Interviewer: How does a small protein grip a surface that mixes polar and charged side chains with only scattered hydrophobic ones? That is the problem posed by this site on methylated-DNA--[protein]-cysteine S-methyltransferase from Halothiobacillus.

The target sequence is: MLQQKQNATITYTGVETPIGLVFAAFSRGALYRISSGTETEFLQNISPTAGEVPIRADSILNDYARQILAVFTGDTPAHLPLYLETLTPFQQKVLNMTAKIPRGQVRSYGWIAQAIGSPNAHRAVGTALAQNPLPFVIPCHRVVRADGQLGSYSGGGTAVKARLLTLEEVPVAQAAGKFIVPKPFEPIYQP

The starting minibinder, 91 residues long, is: GIEDITEDEYDELFAKFKKFKKAFYKDIKDFLKLARDIEKLLPGDKEILKEVKKAKKESAKAALAFKKLDYKFNLFVDEFLILNGNDPEDQ

The predicted pose of the binder on its target:
């Protein structure tokens, strides 16, 4: 029971963004969790630490709140440390490649699978993206199906994904109740 | 071994794990809120506060153990889905 890392205080703040209210939690000075929605919903989804509830700390986290807002406004965050140590090596590969997708562009799940050297791992890529603890900042909303359909989005649903892509000037059409990015949308992957 | 796990068995196990994880973290958070309420309302009751402190310590141990299991389970998920990756017809 010498797990002092497991007892780190979790602090959090709310950020007004172009997609609405977003909450972000920090552990040891690094972004631990982020999601859109209400404060109550956010707090329900944070993993507990022993003996402590998350502490709202808007003044202390003000610089980080500005860096989070920069993600939505198209500015590059100057300094936003991320906490990803709980992810598997495969999950980290997927999220690292996803982080490289430029604002205004999208890639398919298969493109990501190929780019990380696991070309048949479409399902594994999809699951890794669904488990992204840091949506918006790691832009899993920029990964779509090969046919351009948006698919699921754990960061607040498909409509939020469509709003994010529209905010980033990605063309999004709506047909038959589905959101679709018109083809062509991704470069041909070449090693 | 992992190669003997059917798609249906995988789907069932994944769904059960995901559902349990959500409920487990919710219950620990609810307990910590209750513990705080007890500490606030009964600061002079040394017997109840002793048991609250003990229960908080044990819940922290359980949360840590589950976090280790969750990591190992995600390694299994990665491996299963890579081994059973679908062809290009998969959307």
């Amino acid at each position: 029971m010498l797990q002092q890392k497991q007892n780190a205080t979790i602090t959090y703040t709310g950020v007004e963004t172009p997609i609405g209210l977003v909450f972000a939690a920090f552990s040891r000075g690094a972004l631990y969790r982020i999601s859109s929605g209400t404060e109550t919903e956010f707090l329900q989804n944070i993993s507990p630490t022993a003996g402590e509830v998350p502490i709202r700390a808007d003044s202390i986290l003000n610089d980080y709140a500005r860096q989070i807002l920069a993600v939505f406004t198209g500015d590059t965050p100057a300094h936003l440390p991320l906490y990803l140590e709980t992810l598997t090596p495969f999950q980290q590969k997927v999220l690292n490649m996803t982080a490289k997708i430029p604002r205004g562009q999208v890639r398919s799940y298969g493109w990501i699978a190929q780019a990380i050297g696991s070309p048949n791992a479409h399902r594994a890529v999809g699951t890794a993206l669904a488990q992204n603890p840091l949506p918006f900042v790691i832009p899993c909303h920029r990964v779509v199906r090969a046919d351009g359909q948006l698919g699921s989005y754990s960061g607040g649903g498909t409509a939020v994904k469509a709003r994010l892509l529209t905010l980033e000037e990605v063309p999004v059409a709506q047909a038959a109740g589905k959101f679709i990015v018109p083809k062509p949308f991704e470069p041909i992957y070449q090693p | 071994g992992i190669e003997d796990i059917t798609e249906d068995e995988y789907d069932e196990l994944f769904a059960k794990f995901k559902k349990f994880k959500k409920a487990f973290y919710k219950d620990i958070k609810d307990f910590l809120k209750l513990a705080r309420d007890i500490e606030k309302l009964l600061p002079g009751d040394k017997e109840i506060l002793k048991e609250v402190k003990k229960a908080k310590k044990e819940s922290a141990k359980a949360a840590l153990a589950f976090k280790k299991l969750d990591y190992k389970f995600n390694l299994f998920v990665d491996e299963f889905l890579i081994l059973n990756g679908n062809d290009p017809e998969d959307q």

Designer: Every structure and binding outcome here is computed rather than measured. Each design changes the binder and is compared with the parent sequence, the best one so far.

Interviewer: Is binding preserved, improved, or reduced following I28A?

Designer: Preserved, by prediction. Ile28, in the binder's first helix, rests against target Pro48, and alanine still reaches that ring, so the extra bulk seems dispensable. Without a gain, the parent sequence stays.

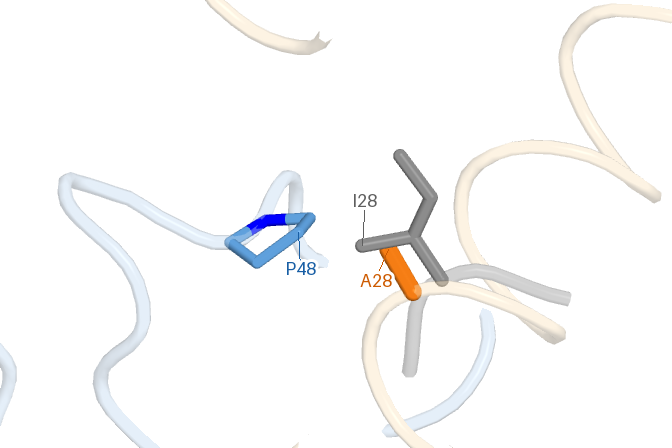
I28A beside target Pro48, with the old side chain gray, the new one orange and target residues blue. Each close-up shows one of several predicted models, with close polar atoms joined by dashes; a bond that most other predictions lack is treated as absent in the text.

Interviewer: Does the Y71R variant enhance binding?

Designer: No, predicted binding falls sharply. Tyr71, in the binder's second helix, lies against target Thr86 and Thr88. Arginine may replace that flat ring poorly, but the variant has no reliable bound arrangement to inspect.

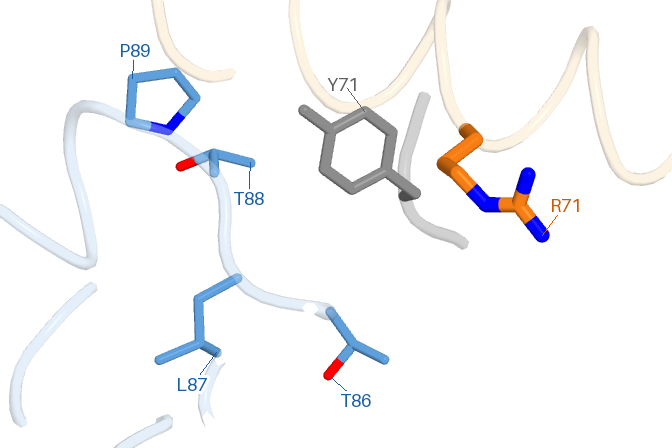
Y71R with target Thr86, Leu87, Thr88 and Pro89.

Interviewer: Is binding lower or higher after D78L?

Designer: Much lower, as modelled. Asp78, in the binder's second helix, hydrogen-bonds to target Thr88 and packs against it and Phe90. Leucine cannot make that bond, which may be why this design cannot be placed on the target with confidence.

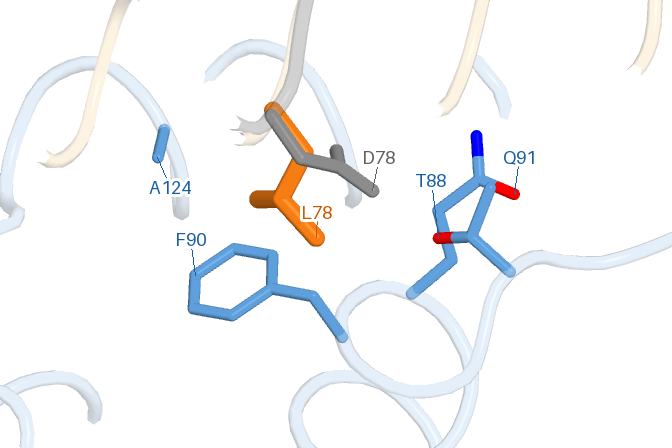
D78L laid onto the parent's pose, with target Thr88, Phe90, Gln91 and Ala124.

Interviewer: Can you tell me whether K56T improves affinity?

Designer: No, predicted affinity is steady. Lysine and threonine at this second-helix position both just graze target Gly51. A backbone hydrogen bond appears between binder Glu89 and target Arg145, without evident benefit.

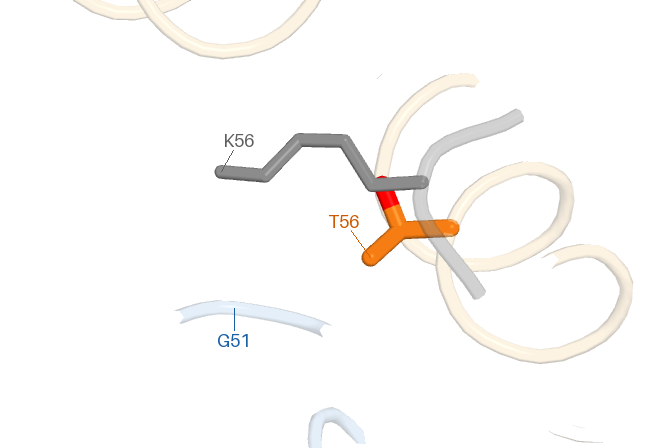
K56T beside target Gly51.

Interviewer: What is the expected affinity change for D78E?

Designer: None to speak of. Glutamate keeps the hydrogen bond to target Thr88 and the packing against Thr88 and Phe90. Set beside leucine, it suggests that the carboxylate matters more than its exact reach. The starting design remains the parent sequence.

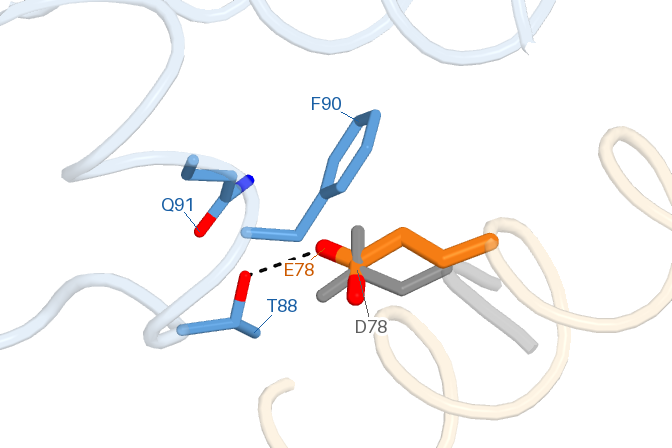
D78E with target Thr88, Phe90 and Gln91.

Interviewer: Can I order K67E without worrying about losing binding?

Designer: Yes, binding is predicted to improve. Lys67, in the binder's second helix, only brushes target Tyr83, and glutamate only brushes target Thr49 and Thr86. Elsewhere, binder Leu32 and Lys56 gain packing and a salt bridge, respectively, with target Glu52, and binder Ala63 meets target Pro48. Binder Lys29 stops packing against target Gln44. The benefit may therefore come from how the helices settle. K67E joins the parent sequence.

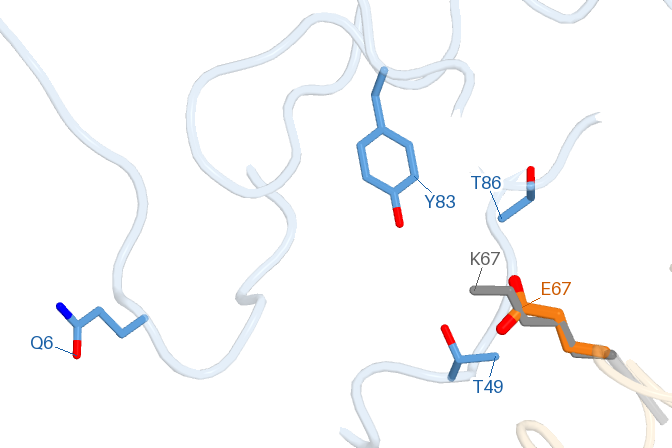
K67E with target Gln6, Thr49, Tyr83 and Thr86.

Interviewer: Does Y25F preserve, improve, or reduce binding?

Designer: It reduces predicted binding. Tyr25, in the binder's first helix, lies against target Ser47 and Pro48, whereas phenylalanine keeps only Ser47. Binder Lys29 also loses its hydrogen bond to the backbone of target Gln44, and the new contacts of binder Lys56 and Ala63 disappear. The hydroxyl may help seat the binder along this loop.

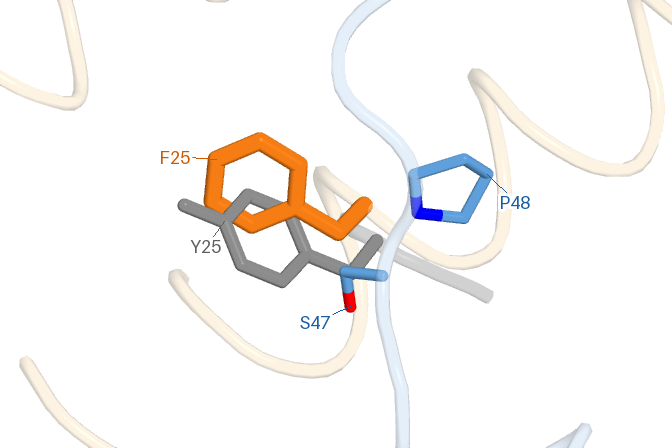
Y25F with target Ser47 and Pro48.

Interviewer: Does Y10M enhance binding?

Designer: No, modelled binding drops steeply. Tyr10, in the binder's first helix, only skims target Arg123, and methionine makes no lasting contact. Binder Asp11, Phe14 and Glu67 gain contacts, but binder Leu32, Lys56 and Ala63 lose theirs with target Glu52 and Pro48. The ring may help position the binder, since its direct contact hardly explains the loss.

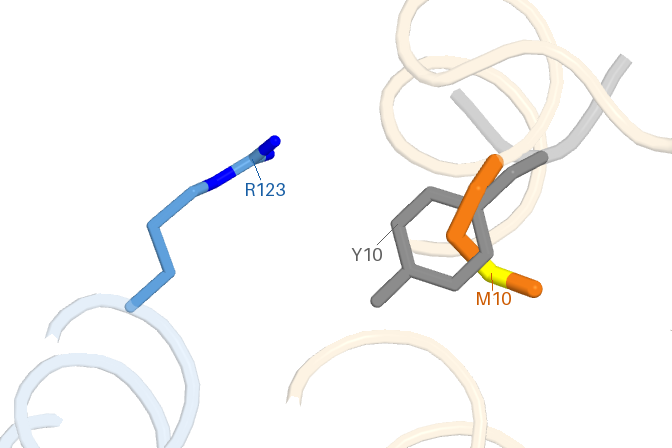
Y10M beside target Arg123.

Interviewer: Is binding lower or higher after Y10W?

Designer: Lower in the prediction, though less severely than with methionine. Tryptophan still skims target Arg123. Binder Lys29 and Glu67 gain contacts, but target Glu52 again loses binder Leu32 and Lys56, and Leu32 also leaves target Gly51. A larger aromatic ring seems only a partial substitute for tyrosine.

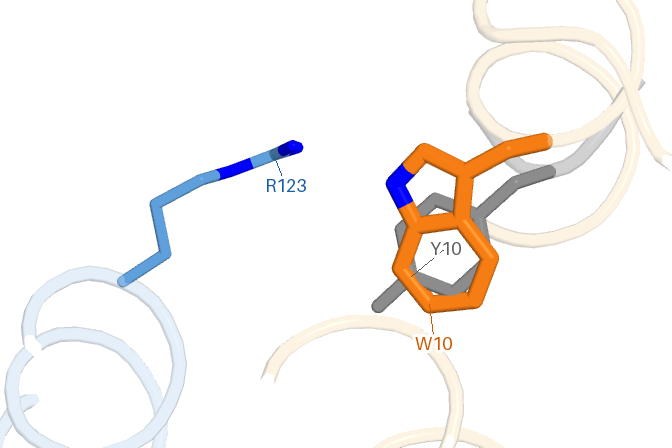
Y10W beside target Arg123.

Interviewer: Does I82Y improve affinity?

Designer: No, computed affinity holds steady. Ile82, in the binder's second helix, contacts target Phe90, while tyrosine contacts target Ala121 instead. Binder Asp87 also stops packing against target Arg123. The exchange appears roughly even, and isoleucine stays.

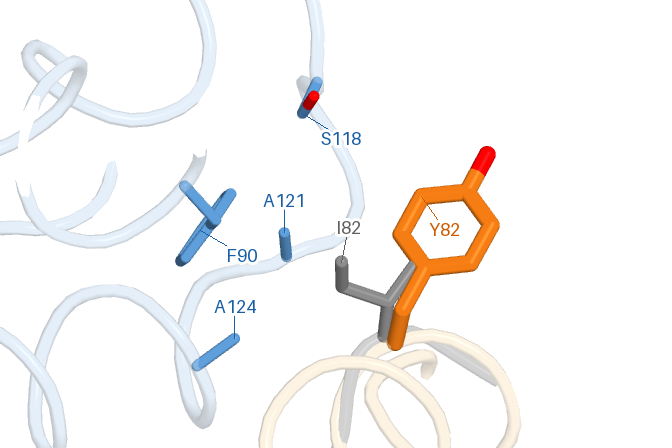
I82Y with target Phe90, Ser118, Ala121 and Ala124.

Interviewer: What affinity change is expected for L75F?

Designer: A large decrease. Leu75, in the binder's second helix, sits against target Thr88, and phenylalanine yields no trustworthy complex. Both are hydrophobic, so the likely problem is fitting a bigger, more rigid side chain there.

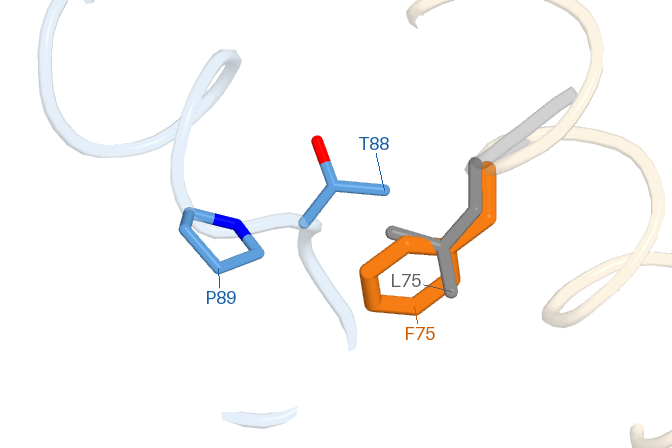
L75F with target Thr88 and Pro89.

Interviewer: Can I order A60E without risking binding?

Designer: No, binding is predicted to drop greatly. Ala60, in the binder's second helix, lightly touches target Thr49 and Gly51. Glutamate presses against that glycine, while binder Ala63 and Leu64 lose target Pro48 and Thr49, respectively. A long, charged side chain may prop the helix away from the loop.

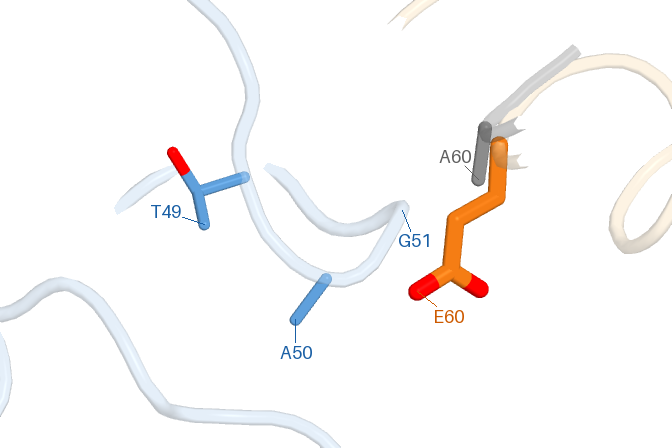
A60E with target Thr49, Ala50 and Gly51.

Interviewer: With K67E now present, is binding preserved, improved, or reduced following Y71R?

Designer: Reduced, as modelled. Binder Tyr71 spans target Thr86, Leu87 and Thr88. Arginine instead hydrogen-bonds to the backbone of that leucine, and binder Lys29 gains a bond to the backbone of target Leu43. These bonds apparently cannot repay the lost ring packing.

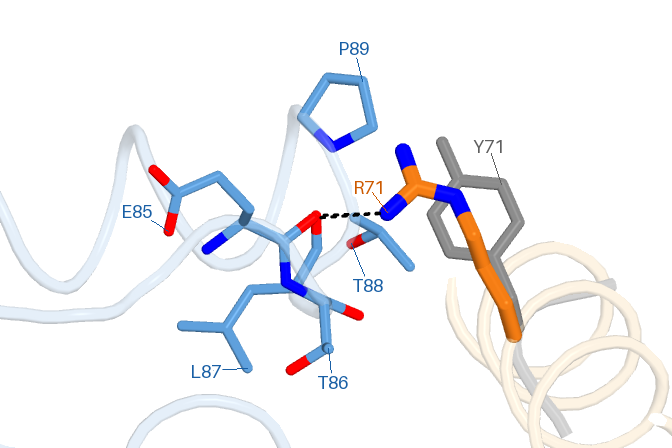
Y71R with target residues Glu85 through Pro89.

Interviewer: Does the D90Y variant enhance binding?

Designer: Yes, it enhances predicted binding. Asp90, in the binder's terminal loop, packs against target Tyr109 alone. Tyrosine keeps that contact, extends to target His122, Arg123 and Gly126, and adds a backbone hydrogen bond with His122. Its broad ring plausibly covers surface that aspartate cannot reach. D90Y is carried forward.

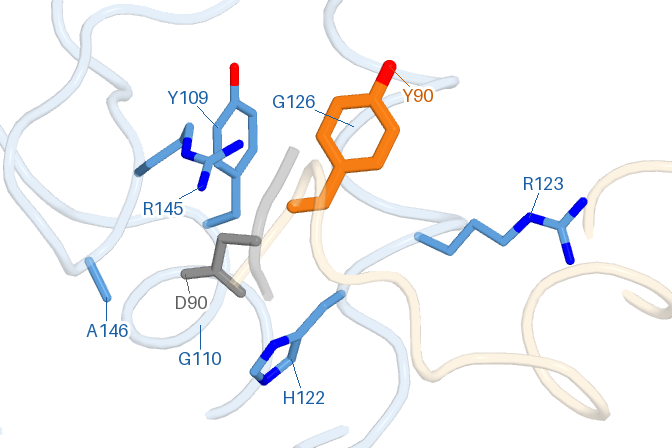
D90Y with target residues including Tyr109, His122, Arg123 and Gly126.

Interviewer: Is binding lower or higher after G85P?

Designer: Higher, by prediction. Gly85, in the same binder loop, grazes target Asn120, His122 and Arg123, while proline grazes just Asn120 and Arg123. Binder Lys56 gains packing against target Glu52, and binder Tyr90 loses its bond with target His122. These contacts don't clearly explain the gain, but proline may stiffen the loop in a useful shape. G85P joins the parent sequence.

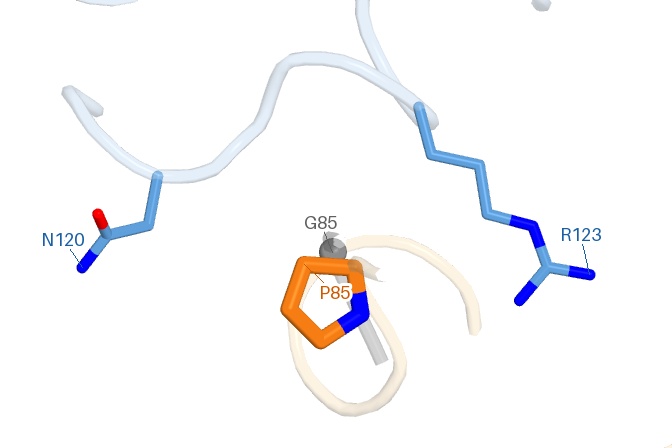
G85P with target Asn120 and Arg123.

Interviewer: Can you tell me whether K33V improves affinity?

Designer: No, expected affinity is about the same. Either residue at this first-helix position scarcely reaches target Val53, so losing the charge seems to matter little. Lysine stays.

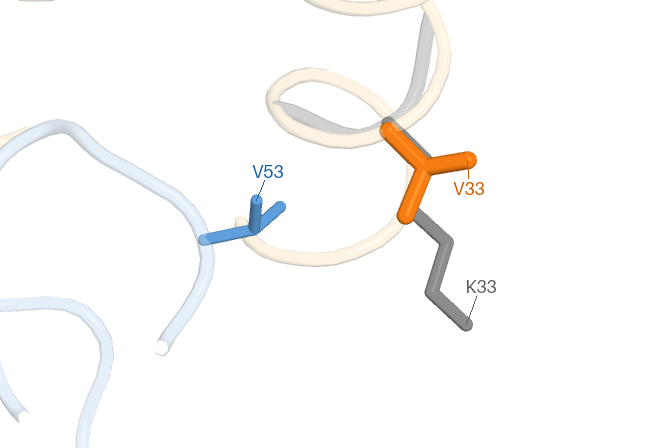
K33V beside target Val53.

Interviewer: Which design comes out best overall?

Designer: The one carrying K67E, G85P and D90Y. It is predicted to bind far better than the start, with a confidently modelled interface.

Its sequence is: GIEDITEDEYDELFAKFKKFKKAFYKDIKDFLKLARDIEKLLPGDKEILKEVKKAKKESAKAALAFEKLDYKFNLFVDEFLILNPNDPEYQ

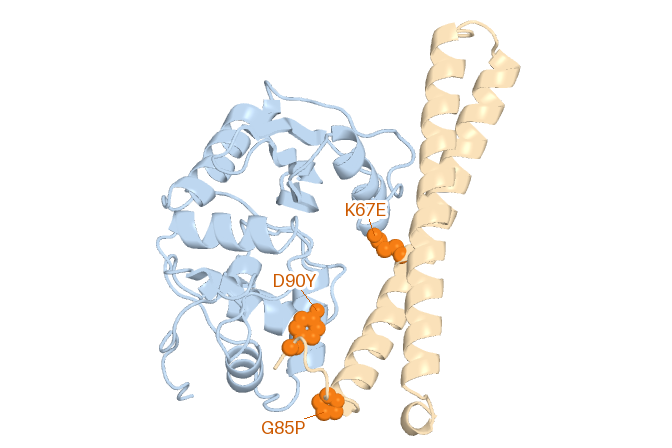
The whole final complex, with the target pale blue, the binder pale orange and the side chains from K67E, G85P and D90Y as orange spheres.

Interviewer: What does this target want from a binder?

Designer: The predictions favor coverage of three patches. Along the target loop from Ser47 to Val53, binder Tyr25, Leu32, Ala63 and Leu64 supply packing, while binder Lys29 hydrogen-bonds to nearby target backbone. Here the models prefer a binder with tyrosine's hydroxyl at 25, a small residue at 60 and glutamate over lysine at 67.

Around target Thr88 and Phe90, they favor binder tyrosine at 71, leucine at 75 and a carboxylate of either length at 78.

Around target Arg123, binder Glu7 and Asp87 provide salt bridges and binder Leu81 provides packing. Here the models prefer binder tyrosines at 10 and 90, with proline at 85.

They disfavor a binder that swaps the ring at 71 for arginine, puts leucine at 78, adds bulk at 60 or 75, or replaces Tyr10 simply because it makes little direct contact.